# Reading a helical binder against a lysine-flanked glutamate

The most distinctive feature of this site is a glutamate with lysines close by on the same stretch of the target. A binder side chain that reaches for its negative charge may also meet positive charge, while a few steps away the surface turns greasy, with leucine, valine and alanine. The target is a DUF4332 domain-containing protein, and the binder is a small helical protein of 93 residues. Structures and outcomes alike are computed here: each result is a predicted change in binding, not a measured one.

Target sequence: MASYSIVAIEGIGAVFAEKLKAAGVTTTEKLLERGKDPKGRKELALVSGVDEARILKWTNMADLMRIKGIAEEYSELLEAAGVDTVKELRNRKPANLTKALADVNEKRKLVRALPPESVVTGWIEQAKSLPPMMTY

Starting binder sequence: SNIMSDEEMLRFFNGRFQLVKRLLKQAIKDKKLEDLKLYIRVLKPLIPIFKNLKKKGVPGAKEILAEMQKVLKESKKEKRKLQIEFGDDDDDD

Co-folded model of the target and the binder:
């Protein structure tokens, strides 16, 4: 399972990272562990002072980043295409998602290189094989 | 950089402590054992933050830390009373 510094997640700047670090969260793996269920998200929000909505959004991104080949750049692209969670990713058809990513990037220019369909297929297959961690 | 100063850290996390203290008091009053367990877990990580601020000599940190430790001790005592009353033997202290 890939783990990154939490600042690899889009929207986590220095002040938010310091609040999460004070609460014991410095990596995407730790964020996912702490934020995977509603009780953990409430606890983390109370300690860190970061609102639950941000905690949930960033924990979903940490969950997606468990998939090899999805880094900060592509997790933001996936979010813009309506894929916020591993569960949503596993339910997408590769050709349709590849087109949706291209359409979104045409407007927003989030990445320099679009993932080819073969790469998107690999992400979806990984999403199908990963044990589910998030509850809502 | 955009990081918080030690004084900003103290003010911010003291605000978190005051909120948690109110939540602990309400959970004890209402006999909400699961809430009480949650808020104790939230209070614990605030303590090392204030131990560090005290070590750095930040004004007020020593007094806030002492209050946190007192609130934690009392909250754990009330938790054990409720655990006995409800027959709950879960200990996550």
């Amino acid at each position: 399972m890939a783990s990154y510094s939490i600042v690899a997640i889009e929207g986590i700047g220095a002040v938010f990272a310091e609040k999460l670090k004070a609460a014991g969260v410095t990596t995407t793996e730790k964020l996912l562990e702490r934020g995977k269920d509603p009780k953990g998200r409430k606890e983390l929000a109370l300690v860190s002072g970061v609102d639950e909505a941000r905690i949930l959004k960033w924990t979903n991104m940490a969950d997606l980043m468990r998939i090899k080949g999805i880094a900060e750049e592509y997790s933001e692209l996936l979010e813009a295409a309506g894929v916020d969670t591993v569960k949503e990713l596993r339910n997408r058809k590769p050709a349709n998602l590849t087109k949706a990513l291209a359409d979104v990037n045409e407007k927003r220019k989030l990445v320099r290189a679009l993932p080819p369909e073969s790469v998107v297929t690999g992400w979806i297959e990984q999403a199908k094989s990963l044990p589910p961690m998030m509850t809502y | 950089s955009n990081i918080m100063s030690d004084e900003e850290m103290l003010r911010f996390f003291n605000g978190r402590f005051q909120l948690v203290k109110r939540l602990l008091k309400q959970a004890i009053k209402d006999k909400k054992l699961e809430d009480l367990k949650l808020y104790i877990r939230v209070l614990k990580p605030l303590i090392p933050i204030f131990k560090n601020l005290k070590k750095k000599g930040v004004p007020g940190a020593k007094e806030i830390l002492a209050e946190m430790q007192k609130v934690l001790k009392e909250s754990k005592k009330e938790k054990r009373k409720l655990q006995i009353e409800f027959g709950d033997d879960d200990d996550d202290d």

The glutamate is the target's Glu43, with Lys39 and Lys42 beside it. Leu46 and Val47 follow, then Ser48 and Gly49 where the helix gives way to a loop. A second target helix supplies Glu18, Lys19, Ala22 and Ala23. In the starting model, the binder's helix 1 lay over Lys19, Ala22 and the Ser48-Gly49 end, and its helix 2 ran along Glu43, Leu46 and Val47. That starting binder was the first working design.

## Helix 1 and the Leu46-Gly49 turn

The first mutant combined L19I on helix 1 with R41M on helix 2. Against the target, it was predicted to perform worse than the working design, which stayed unchanged. The binder's Leu19 had no steady contact with the target, whereas Arg41 formed a salt bridge with Glu43 while sitting near the like charge of Lys39. The mutant could not be placed reliably on the target, so its new contacts are unknown. Methionine cannot form that salt bridge, which may have contributed, but the pair does not show which mutation mattered.

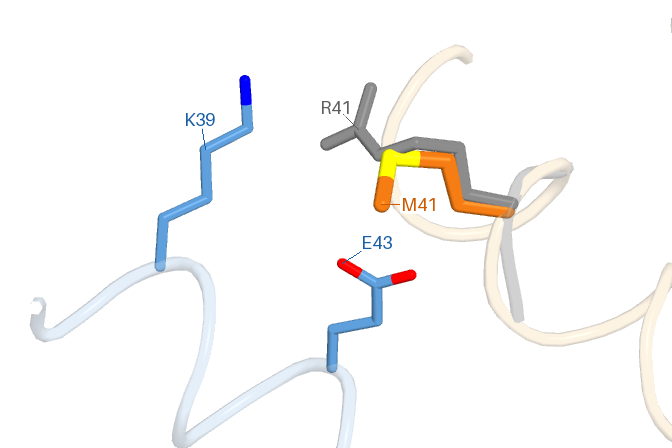
Close-up of R41M laid onto the earlier design's pose, with the old side chain in gray, the new one in orange, and the target's Lys39 and Glu43 in blue. The close-ups each come from a single predicted structure, whose polar contacts are dashed; the text follows the consensus of the predictions, so the two can differ.

The next mutant carried F13E and R16Q, both on helix 1. Its predicted interface was likely worse than that of the working design, and neither mutation was kept. Phe13 had rested against the target's Ala22, while the side chain of Arg16 hydrogen-bonded to the backbone of Leu46 and touched Gly49. The model gave no dependable arrangement for the replacements. A charged glutamate is a poor substitute for a phenyl ring beside alanine, a plausible reason for the loss, though two positions had changed at once.

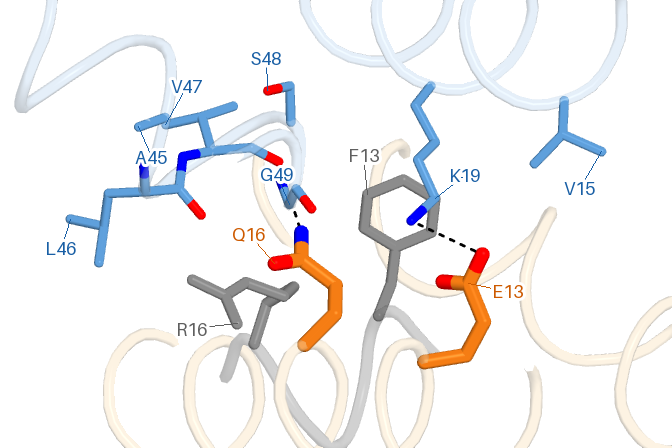
Close-up of F13E and R16Q, with the target's Val15, Lys19, Ala45, Leu46, Val47, Ser48 and Gly49.

R16Q was then made alone. Swapping it in left the binder with predicted binding about equal to that of the working design, which was retained. Gln16 kept both of the arginine's contacts, the side-chain hydrogen bond to the backbone of Leu46 and the touch on Gly49. The hydrogen bond needs a polar group rather than a full charge, which probably explains the even result. It also suggests that F13E did most of the damage in the preceding pair.

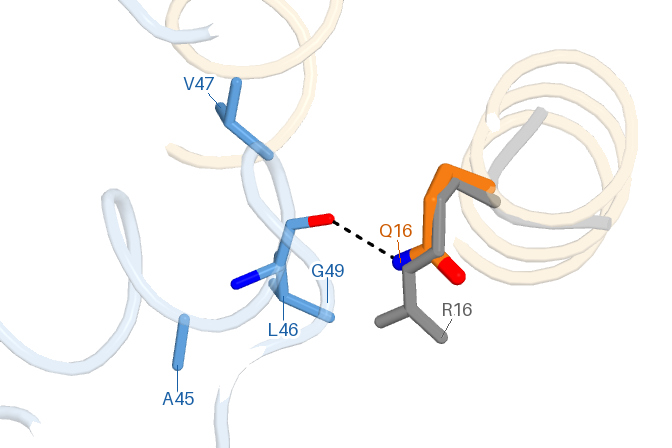
Close-up of R16Q, with the target's Ala45, Leu46, Val47 and Gly49.

## The N-terminal loop and the helix 1 core

The M4N mutant changed a residue in the loop ahead of helix 1. Against the target, it was predicted to perform worse than the working design, so Met4 remained. Met4 had lain against the target's Glu18, and the model offered no trustworthy position for Asn4. Asparagine is shorter and more polar than methionine, so a loss of nonpolar contact is the likeliest explanation.

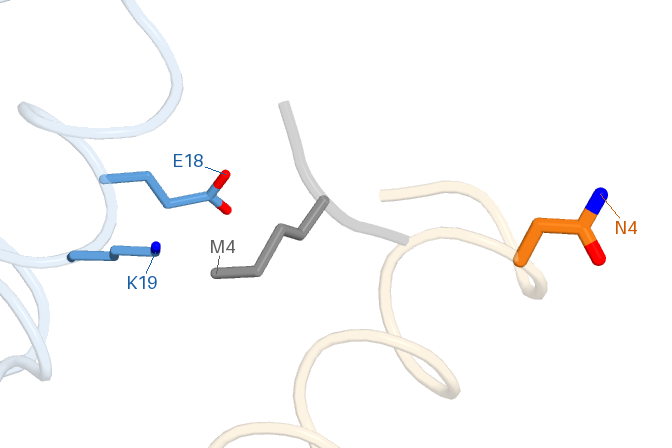
Close-up of M4N laid onto the earlier design's pose, with the target's Glu18 and Lys19.

L19I returned by itself on helix 1. The predicted interface was likely worse than that of the working design, and Leu19 was kept. This mutation alone was therefore enough to cost predicted binding, which leaves the contribution of R41M in the first mutant open. Leu19 had made no steady contact with the target, and the mutant's own placement was unreliable, so the contacts do not explain the loss.

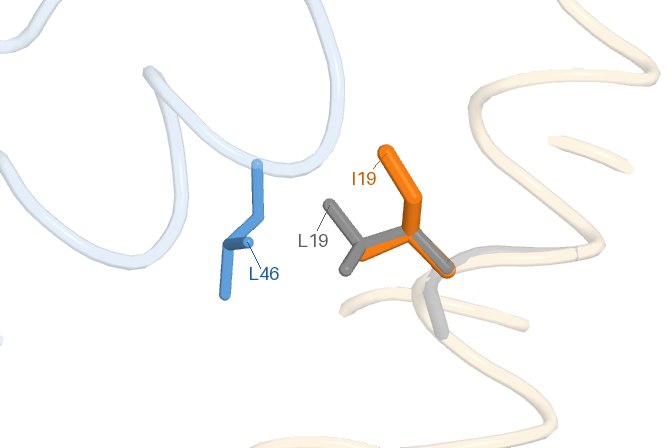
Close-up of L19I, with the target's Leu46.

The following mutant paired F12M with F13I, neighbors on helix 1. Swapping them in gave a binder predicted to be weaker than the working design, and both phenylalanines stayed. Phe12 had covered the target's Lys19 and Ser48, and Phe13 had covered Ala22. No replacement contacts could be read with confidence. Both new side chains are nonpolar, so greasiness alone may not be enough here; the flat aromatic rings were what both mutations removed. The two effects cannot be separated.

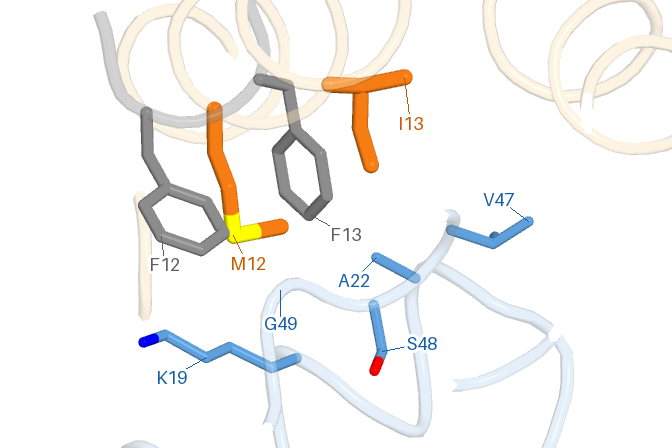
Close-up of F12M and F13I, with the target's Lys19, Ala22, Val47, Ser48 and Gly49.

## Across both helices, from Lys19 to Glu43

One mutant joined F12D on helix 1 to L38Y on helix 2. Against the target, it was predicted to perform worse than the working design, and neither mutation was carried forward. Phe12 had its contacts with Lys19 and Ser48, while Leu38 lay against the target's Lys42 and Glu43. Neither new residue had a reliable modelled position. Aspartate could in principle attract Lys19, but it gives up the ring's nonpolar surface, which may have mattered more. The effect of tyrosine at position 38 remains unresolved.

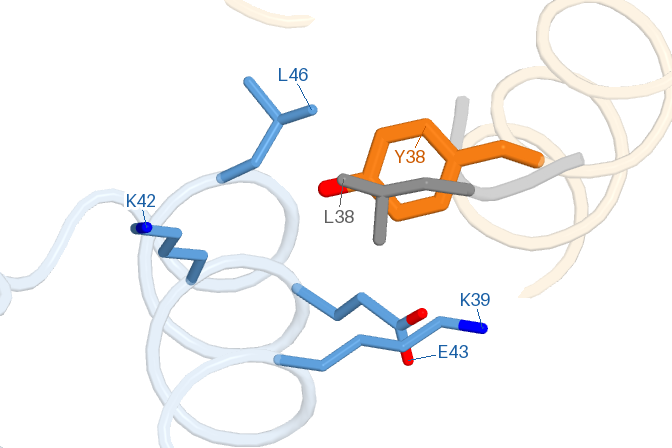
Close-up of L38Y, with the target's Lys39, Lys42, Glu43 and Leu46.

F13T was tested alone on helix 1. Its predicted interface was likely worse than that of the working design, so Phe13 was retained. The phenylalanine's contact was with Ala22, and the modelled complex with Thr13 was too uncertain to show what replaced it. Threonine is small and partly polar, so it probably cannot cover the same nonpolar surface. With only one mutation present, this loss can be assigned to position 13.

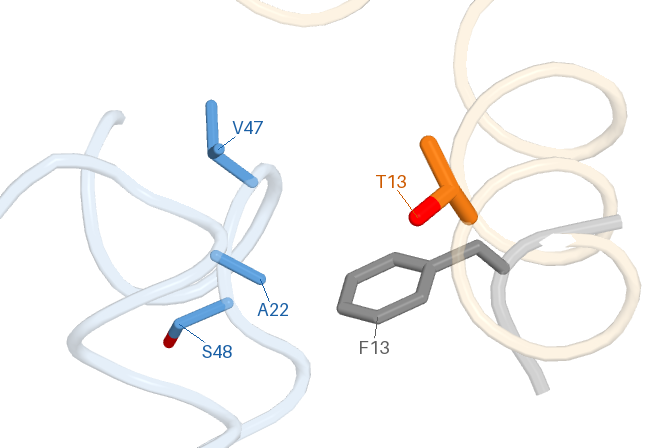
Close-up of F13T, with the target's Ala22, Val47 and Ser48.

## Helix 2 over Glu43, Leu46 and Val47

The V42A mutant trimmed a side chain on helix 2. Swapping it in gave a binder predicted to be stronger than the working design, and V42A became part of it. Val42 had touched the target's Glu43, Leu46 and Val47; Ala42 kept only Leu46. Elsewhere, the binder's Ile3 gained a contact with Ala14. The smaller side chain may have let the binder settle slightly differently, but a shorter contact list at position 42 does not in itself explain a gain.

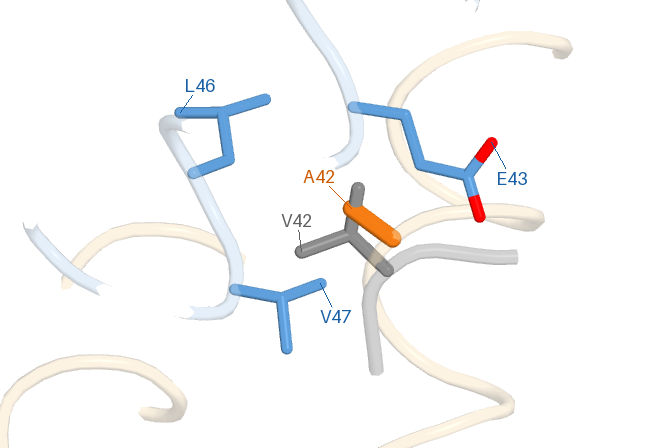
Close-up of V42A, with the target's Glu43, Leu46 and Val47.

R41Q was made next, also on helix 2. Against the target, it was predicted to perform on a par with the working design, which kept Arg41. In this model the arginine lay against Glu43 with the like charge of Lys39 nearby, and Gln41 preserved the contact with Glu43. Losing the positive charge removes an attraction to the glutamate and a repulsion from the lysine, so the two effects may roughly cancel.

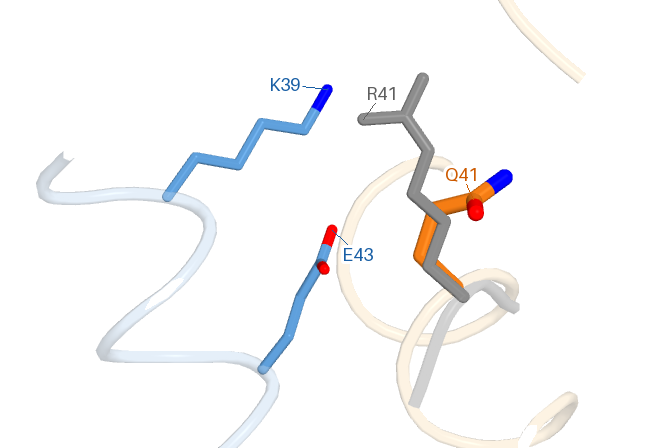
Close-up of R41Q, with the target's Lys39 and Glu43.

The next mutant combined R16Q on helix 1 with P45V on helix 2. Its predicted interface was likely better than that of the working design, and both mutations were carried forward. Gln16 kept the side-chain hydrogen bond to the backbone of Leu46 but lost the Gly49 contact. Pro45 had touched Val47, and Val45 reached both Val47 and Ala23, a sensible match of nonpolar groups. Phe13 also gained Lys19, the binder's Leu19 and Val20 both gained Leu46, and Arg41 was no longer close to Lys39. R16Q alone had been neutral in the starting binder, which points toward P45V, but P45V was never tested by itself.

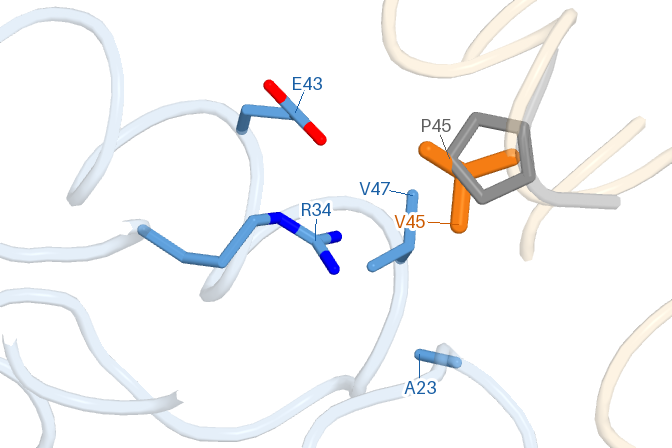
Close-up of P45V, with the target's Ala23, Arg34, Glu43 and Val47.

## The aromatic patch and its surroundings

A helix 1 mutant carried M9L and F12H. Swapping them in gave a binder predicted to be weaker than the working design, so Met9 and Phe12 stayed. Met9 had made only a marginal contact with Ala22, and Leu9 made none that lasted. His12 still touched Lys19, and its side chain hydrogen-bonded to the backbone of Ser48. Phe13 gained Ser48 and Gln16 gained Gly49, but Val45 lost Ala23. Histidine is aromatic but more polar than phenylalanine, so the new hydrogen bond may not have repaid the lost nonpolar contact. M9L may also have contributed.

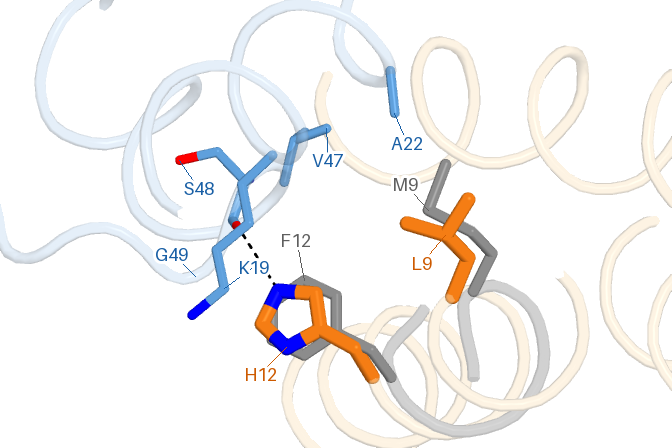
Close-up of M9L and F12H, with the target's Lys19, Ala22, Val47, Ser48 and Gly49.

Another mutant placed R41G and I49S on helix 2. Against the target, it was predicted to perform far worse than the working design, and both mutations were dropped. Arg41 had formed a salt bridge with Glu43, and Ile49 had lain against Ala22. The model found no dependable arrangement for Gly41 or Ser49. Glycine has no side chain to reach the glutamate, and serine offers little nonpolar surface to the alanine. Either loss could matter, and their shares are unknown.

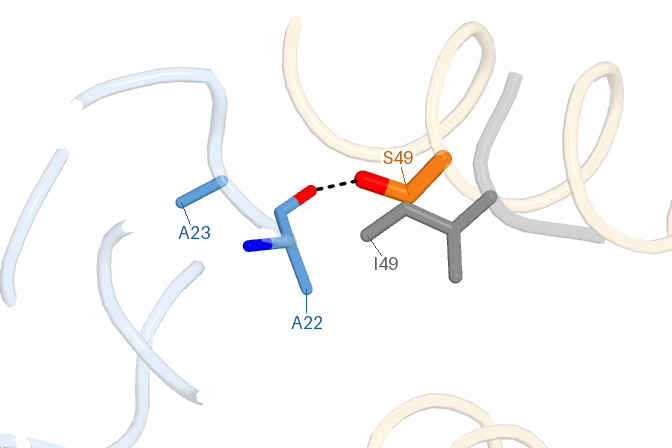
Close-up of I49S, with the target's Ala22 and Ala23.

The following mutant combined F13Y on helix 1 with E34Q on helix 2. Its predicted interface was likely far worse than that of the working design, so Phe13 and Glu34 were kept. By this stage Phe13 touched Lys19, Ala22 and Val47, while Glu34 formed a salt bridge with Lys39. The mutant's placement was too uncertain for new contacts to be read. Tyrosine brings a polar hydroxyl into a largely nonpolar patch, and glutamine lacks the charge needed for the salt bridge. Both changes are plausible causes, and the pair does not separate them.

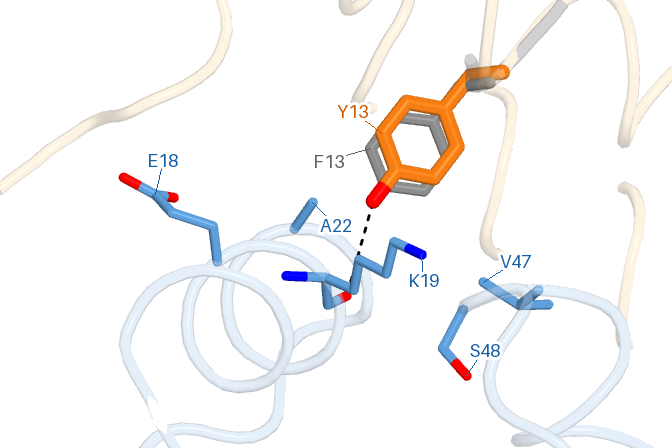
Close-up of F13Y, with the target's Glu18, Lys19, Ala22, Val47 and Ser48.

## Position 38 beside the lysines

L38I altered the shape of a helix 2 side chain without changing its size or nonpolar character. Swapping it in gave a binder predicted to be stronger than the working design, and Ile38 was carried forward. Leu38 had touched Lys42 and Glu43; Ile38 touched both and added Lys39. The binder's Val20 lost its contact with Leu46. The differently branched side chain may simply fit better among the three target residues.

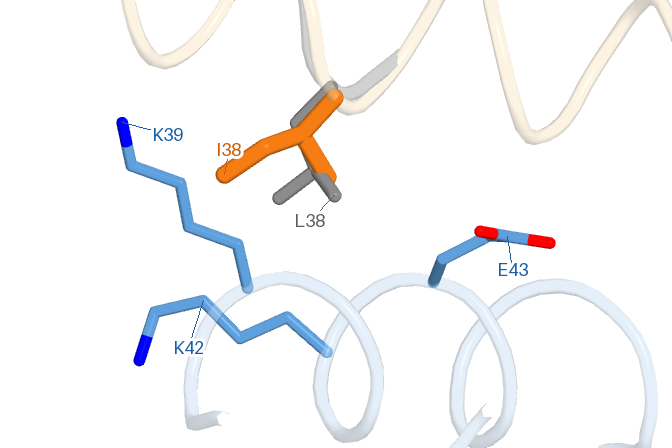
Close-up of L38I, with the target's Lys39, Lys42 and Glu43.

I38M then changed the same position. Against the target, it was predicted to perform far worse than the working design, which kept Ile38. Met38 still touched Lys42 and Glu43 but lost Lys39. Val20 regained Leu46, while Phe13 lost Val47 and Ala42 lost Leu46. Methionine is nonpolar but unbranched and more flexible, so it may hold this spot less firmly. The altered contacts fit the direction of the result but do not fully account for its size.

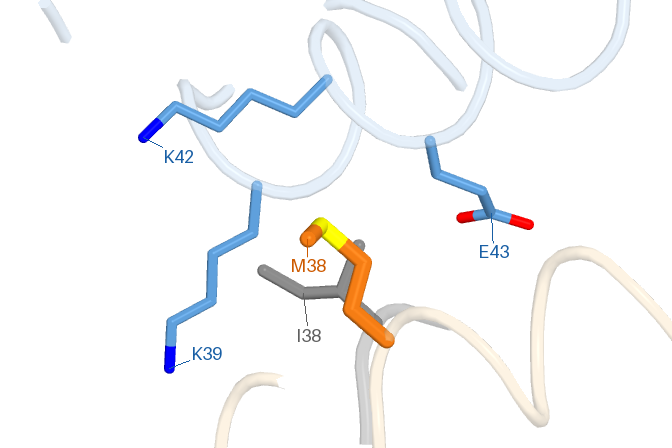
Close-up of I38M, with the target's Lys39, Lys42 and Glu43.

## The edge near Arg34

A further mutant paired P48R on helix 2 with F86L on helix 3. Its predicted interface was likely better than that of the working design, and both mutations were kept. Neither Pro48 nor Phe86 had made a steady contact with the target. Arg48 came near the like charge of the target's Arg34, which should not help, and Leu86 still made no steady contact. The contacts therefore leave the gain unexplained, and the two mutations were not separated.

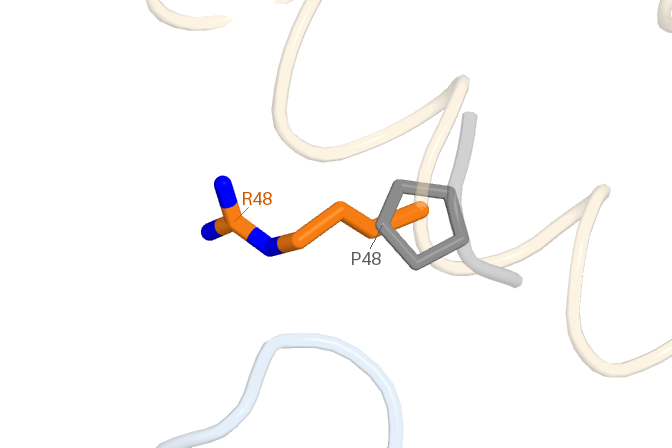
Close-up of P48R, with no target residue close enough to be drawn.

This last mutant was the best design overall, with binding predicted to be far better than that of the starting binder. It carries R16Q, L38I, V42A, P45V, P48R and F86L.

Final binder sequence: SNIMSDEEMLRFFNGQFQLVKRLLKQAIKDKKLEDLKIYIRALKVLIRIFKNLKKKGVPGAKEILAEMQKVLKESKKEKRKLQIELGDDDDDD

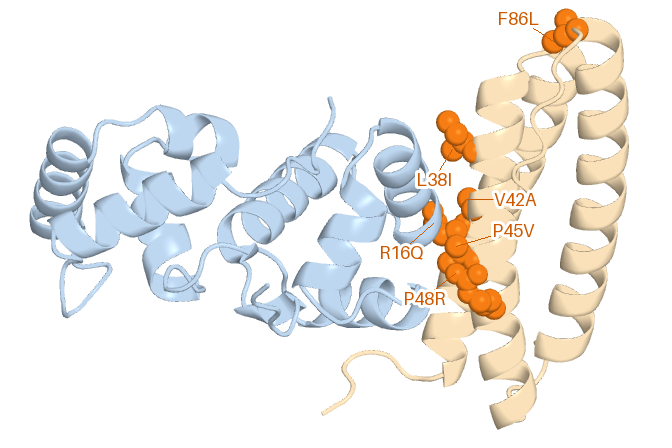
The whole final complex, with the target in pale blue, the binder in pale orange, and the side chains that differ from the start as orange spheres.

## What this target wants from a binder

The predictions favor a nonpolar, aromatic patch on helix 1. Phenylalanine at position 13 has the clearest support: threonine alone was worse, and glutamate, isoleucine and tyrosine all appeared in losing pairs. In the final model it covers Lys19, Ala22 and Val47. Phenylalanine is also the safer choice at position 12, over Lys19 and Ser48, although every replacement there came with a second mutation. Leucine should stay at position 19, for reasons the contacts do not show.

In the N-terminal loop, methionine is favored over asparagine at position 4. In the final model it touches Lys19, and its backbone hydrogen-bonds to Glu18. At position 16, a polar side chain that can hydrogen-bond to the backbone of Leu46 appears sufficient; glutamine did as well as arginine in the direct comparison.

Along helix 2, the predictions favor a branched nonpolar side chain at position 38, with isoleucine ahead of leucine and well ahead of methionine. A small alanine is preferred at position 42, against Leu46. Valine at position 45 suits Ala23 and Val47, though its benefit was seen only alongside R16Q. Isoleucine at position 49 is a sensible partner for Ala22 and Ala23, but its one replacement was tested together with R41G.

Charge needs a more cautious reading. Glutamate at position 34 can pair with Lys39, and arginine at position 41 can pair with Glu43, yet glutamine at 41 was predicted to do equally well. The main things to avoid are polar or charged replacements in the Phe13 patch and a flexible methionine at position 38. The gain from P48R and F86L is best treated as an observation about that pair, not as a rule about placing arginine near Arg34.